# Fitting a nanobody to a HEAT repeat protein

The site posed a problem of shape and polarity: its helices mixed small and bulky nonpolar side chains with polar and charged ones, and a binder had to cover the oily surface without burying unpaired charges. The target was a HEAT repeat domain-containing protein from Methanosarcinales, possibly just one domain of it. All structures here were generated by a model, and the binding effects were predicted from them rather than measured.

Target: MVEALINEDASVRKYAAMGLTQVSDKKAIKPLIHALDDEDIRVRKYAAKALGNIGEDVIEPLVKILENKDNFSKKRLLRAVVEALGFVGNSKAVDPLIRALSIKDVYVKKVAALALGKLNNPKVIKSLENCLNDENKQVKEAAKQSIDMIKRKKNY

Starting nanobody: QVQLVESGGGLVQAGGSLRLSCVVSGSVSSTILMGWYRQAPGKQRELVAAIIIGGPTYYVDSVKGRFTISKDNAKKTVYLQMNSLKPEDTADYFCNLLMLTDNLTSVWGQGTQVTVSS

Numbering runs sequentially along each chain, without an antibody scheme. Each candidate was compared with the parent, the best design up to that point.

## L98E

This swap put an acid at the binder's CDR3 Leu98. The starting design had no reliable placement on the target, so the leucine had no known partners. The candidate came out behind in the prediction. Its placement was also uncertain, leaving no contacts to explain the result.

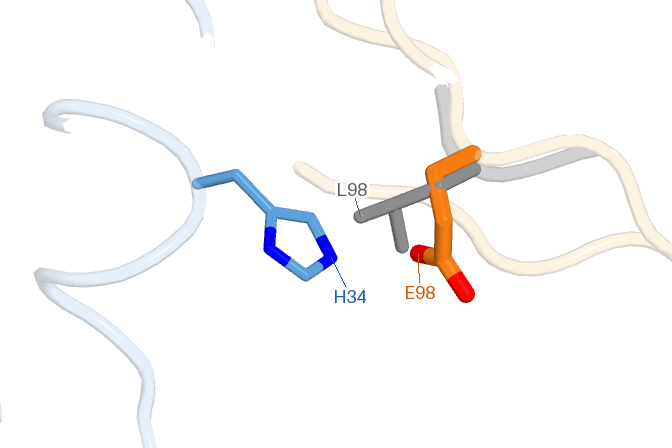
L98E near target His34, with the old binder overlaid on the new pose, the old side chain gray, the new one orange and target residues blue. In every panel, a dashed line is a polar contact in that particular model; the text counts only contacts that most of the models share.

## T101Y and L104G

CDR3 gained a ring at Thr101 and lost the side chain of Leu104, neither of which had assignable contacts. The modelled interaction got weaker. Again no dependable pose emerged, and the effects of the swaps could not be separated.

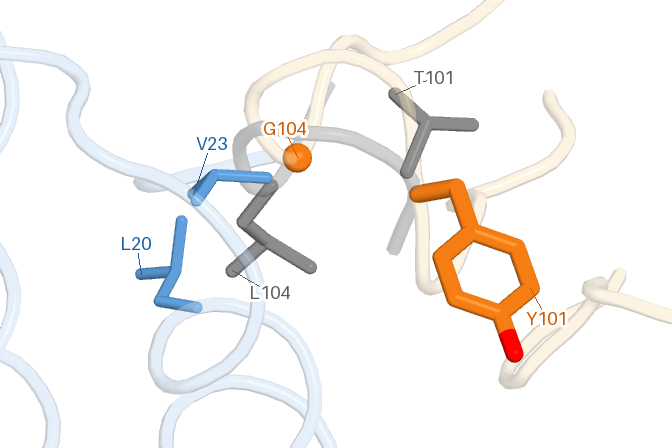
T101Y and L104G with target Leu20 and Val23, the old binder overlaid on the new pose.

## Y58V and N103G

Tyr58 in CDR2 and Asn103 in CDR3, both without known partners, were made smaller. The pair was predicted to be helpful, and this candidate became the parent.

The nanobody now had a defined position, with Val58 against target Tyr15 and Gly103 making no consistent contact. Valine may have fitted better beside that ring, or glycine may have let CDR3 bend more easily, but neither swap was tested alone.

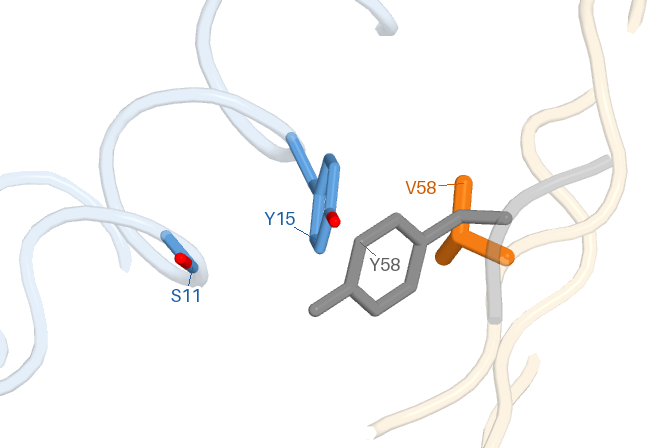
Y58V with target Ser11 and Tyr15.

## L100S

Serine replaced the binder's Leu100, which lay against target Asp25, Lys27 and Ala28. The modelled interaction got much weaker, and the pose became unreliable. Leucine had probably covered the alanine and the carbon stems of the charged residues, which a short, polar serine could not do.

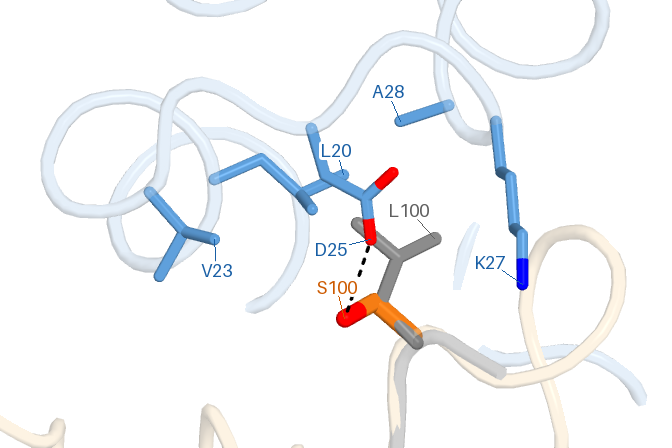
L100S with target Leu20, Val23, Asp25, Lys27 and Ala28.

## G103F

The binder's Gly103, with no regular target partner, became phenylalanine. This candidate fell far behind in the prediction and could not be placed with confidence. Perhaps the loop needed glycine's backbone freedom, or had no room for a ring.

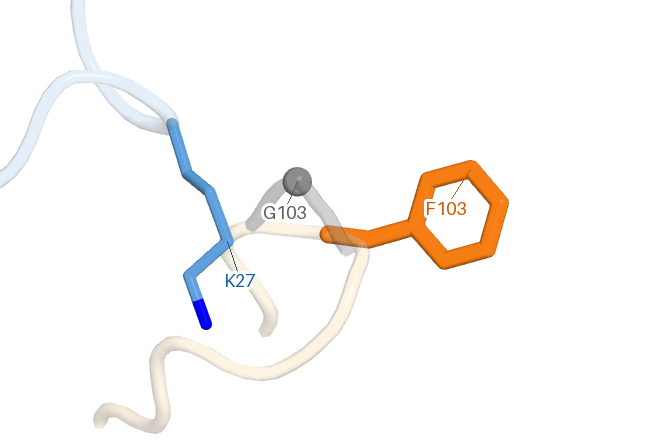
G103F with target Lys27.

## L98Y and T101V

In the parent, Leu98 rested on target Ala4 and Ala16, while the backbone of Thr101 hydrogen-bonded to target Lys27. Swapping both was predicted to be very harmful, and no trustworthy pose remained. Tyrosine may have crowded the alanines. Valine retained the backbone groups, though losing the hydroxyl could have altered the loop.

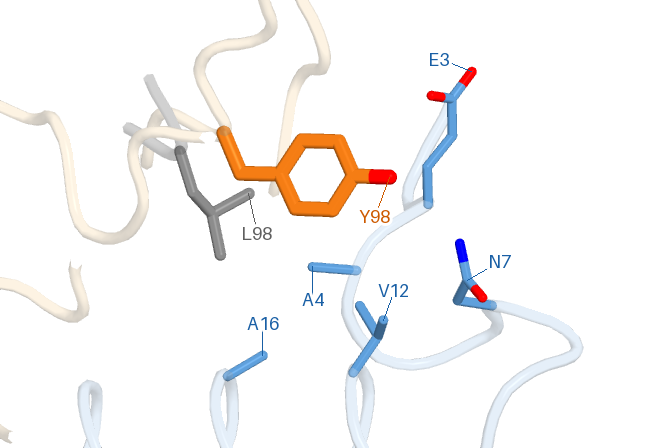
L98Y with target Glu3, Ala4, Asn7, Val12 and Ala16.

## L98W and G103K

Tryptophan replaced Leu98 over the same target alanines, and lysine replaced Gly103, which had no lasting contact. The modelled interaction weakened sharply, leaving the placement uncertain. Bulk at 98, lost flexibility at 103 or a positive charge near target Lys27 could each have contributed.

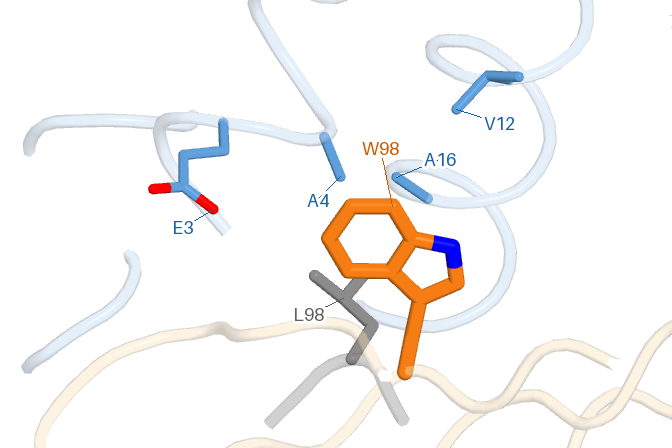
L98W with target Glu3, Ala4, Val12 and Ala16.

## S106N

Ser106 in CDR3, hydrogen-bonded to the backbone of target Val2, became asparagine. The candidate came out ahead in the prediction, and the swap was carried forward. Asn106 only grazed target Glu3 and Ala4, without the earlier hydrogen bond, so the contacts did not explain the gain.

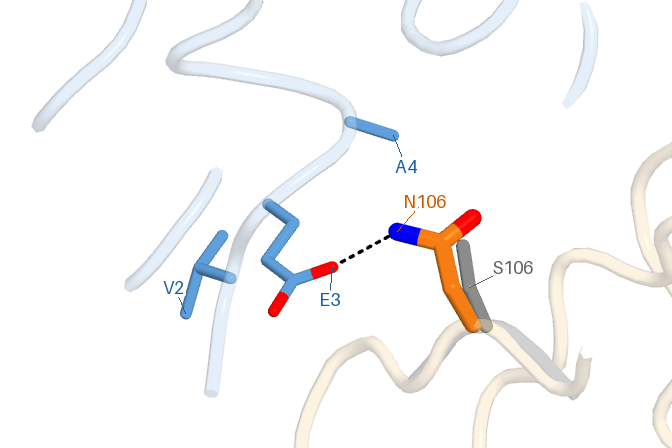
S106N with target Val2, Glu3 and Ala4.

## N106R

Arginine was then tried in place of Asn106 and its light contact with target Glu3 and Ala4. The modelled interaction became far weaker, and the pose lost its certainty. Although the glutamate offered a possible salt bridge, this position may have suited only shorter, neutral side chains.

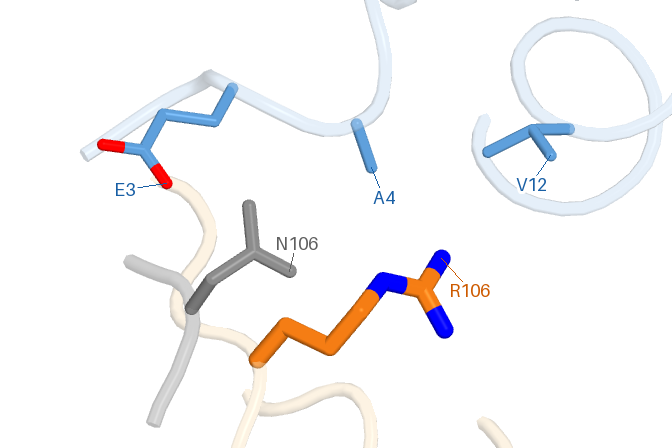
N106R with target Glu3, Ala4 and Val12.

## L104N

The binder's Leu104, nestled against target Leu5, Leu20 and Pro31, became asparagine. The swap was predicted to be strongly harmful, and no reliable pose was found. Asparagine is close to leucine in size, so the likely problem was a polar amide facing a patch with no side chains to hydrogen-bond to.

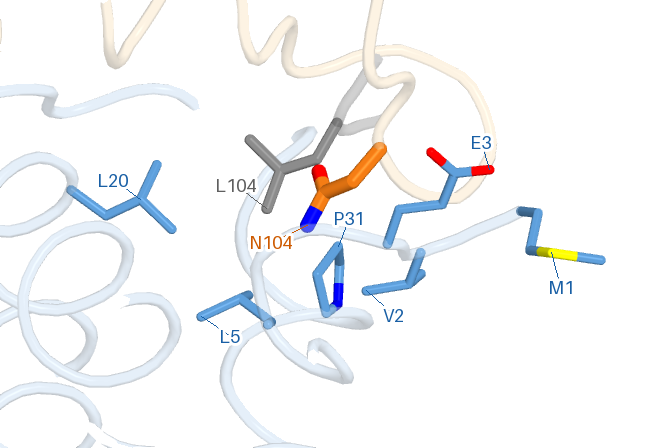
L104N with target residues including Leu5, Leu20 and Pro31.

## G54A and L104A

Alanine replaced both CDR2 Gly54, which brushed target Gln22, and Leu104 on its nonpolar patch. The candidate finished well behind in the prediction, with no settled placement. Alanine was probably too short to reach that patch, although the swap at 54 may also have cost something.

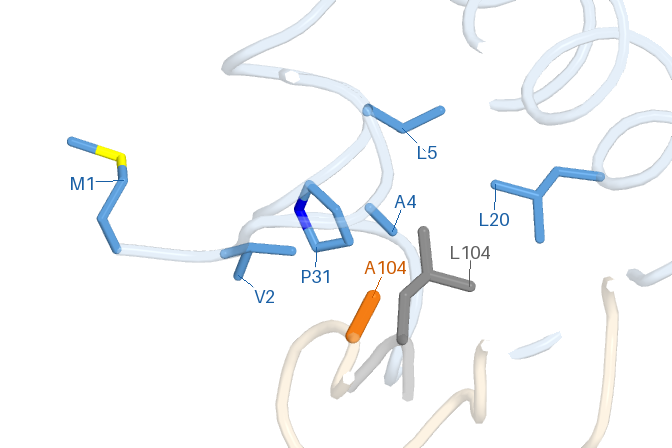
L104A with target residues including Leu5, Leu20 and Pro31.

## I53L

Ile53 in CDR2, only lightly in touch with target Gln22, became its isomer leucine. The modelled interaction got stronger, and this candidate became the parent.

Leu53 sat more fully against Gln22. Elsewhere, the binder's Ile32 gained contact with target Ala16, while Leu98 lost target Ala4. Moving the branch farther from the backbone may have improved the reach to the glutamine and let the nanobody settle differently.

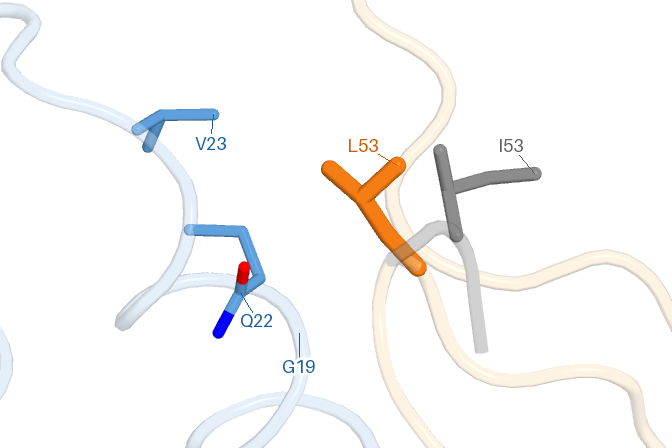
I53L with target Gly19, Gln22 and Val23.

## G103I

Isoleucine replaced Gly103, which in this parent just reached target Lys27. The prediction put the candidate behind. Ile103 found no consistent partner, so it probably restricted the loop without adding useful contact.

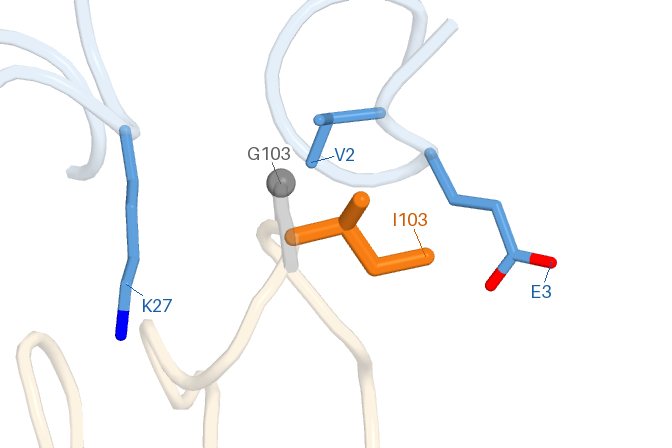
G103I with target Val2, Glu3 and Lys27.

## L100W

Leu100, still against target Asp25, Lys27 and Ala28, was enlarged to tryptophan. The modelled interaction got much weaker.

Trp100 kept those partners, added target Leu20 and Val23, and hydrogen-bonded to Asp25. The binder also gained a salt bridge from Asp102 to target Lys27, plus contacts from Pro56 to Met18 and Leu98 to Ala4. However, its Ile32, Leu33 and Leu104 lost target Ala16, Tyr15 and Pro31, respectively. The ring seems to have shifted the nanobody, trading a good overall fit for local gains.

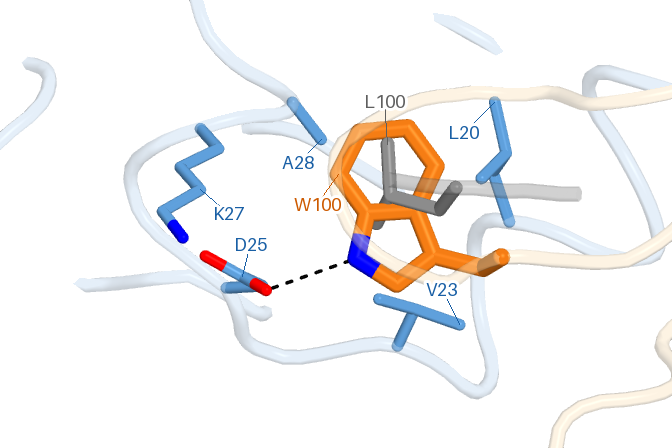
L100W with target Leu20, Val23, Asp25, Lys27 and Ala28.

## L98F and G103L

Phenylalanine replaced Leu98, which lay on target Ala16, and leucine replaced Gly103 at the edge of target Lys27. Together they were predicted to be very harmful.

Phe98 reached both Ala4 and Ala16, while Leu103 only skimmed target Met1. The binder's Ile32 lost target Ala16, and its Leu100 lost Ala28. Either swap could have disturbed the neighboring fit.

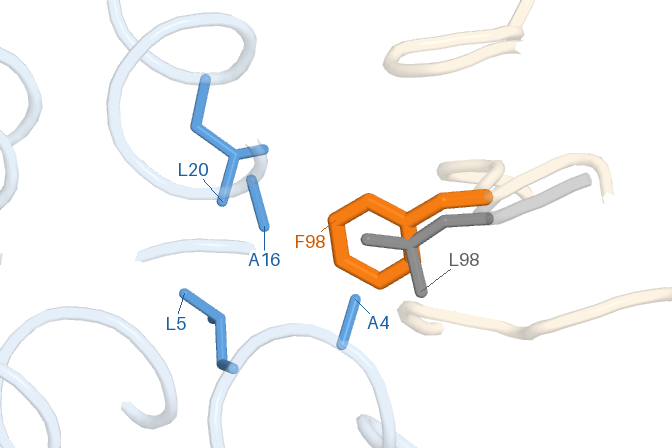
L98F with target Ala4, Leu5, Ala16 and Leu20.

## What this target wants from a binder

The best design carried I53L, Y58V, N103G and S106N. It came out far ahead of the start in the prediction, with a confidently modelled interface.

Best design: QVQLVESGGGLVQAGGSLRLSCVVSGSVSSTILMGWYRQAPGKQRELVAAIILGGPTVYVDSVKGRFTISKDNAKKTVYLQMNSLKPEDTADYFCNLLMLTDGLTNVWGQGTQVTVSS

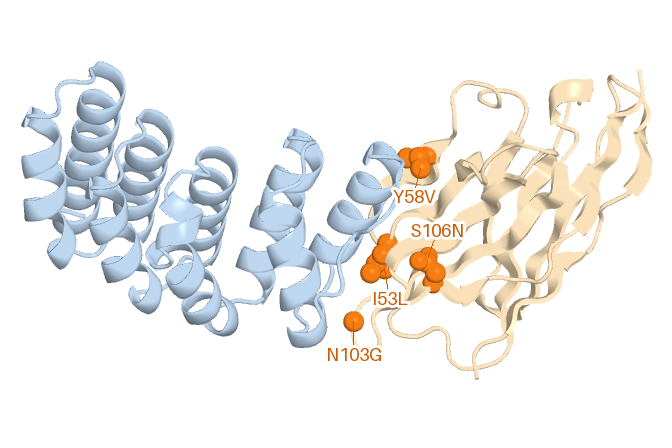
The whole final complex, with the target pale blue, the binder pale orange and side chains that differ from the start as orange spheres.

The predictions favored medium-sized aliphatic side chains across the interface. The binder's Leu33, Leu47, Ile52 and Val58 gathered around target Tyr15, with Leu47 also reaching Val12 and Ile52 reaching Met18. Its Ile32 covered target Ala16, Gly19 and Leu20, and Leu53 met Gln22. In CDR3, Leu98 rested on target Ala16, Leu100 on Asp25, Lys27 and Ala28, and Leu104 on Leu5, Leu20 and Pro31. Glycine was preferred at 103 and asparagine at 106.

The predictions argued against serine or tryptophan at 100, a polar residue at 104, bulk at 103 and arginine at 106. Rings at 98 and smaller residues at 104 also fared poorly, though only in combination with other swaps. Extra contacts at one position were not favored when they came at the expense of the surrounding nonpolar fit.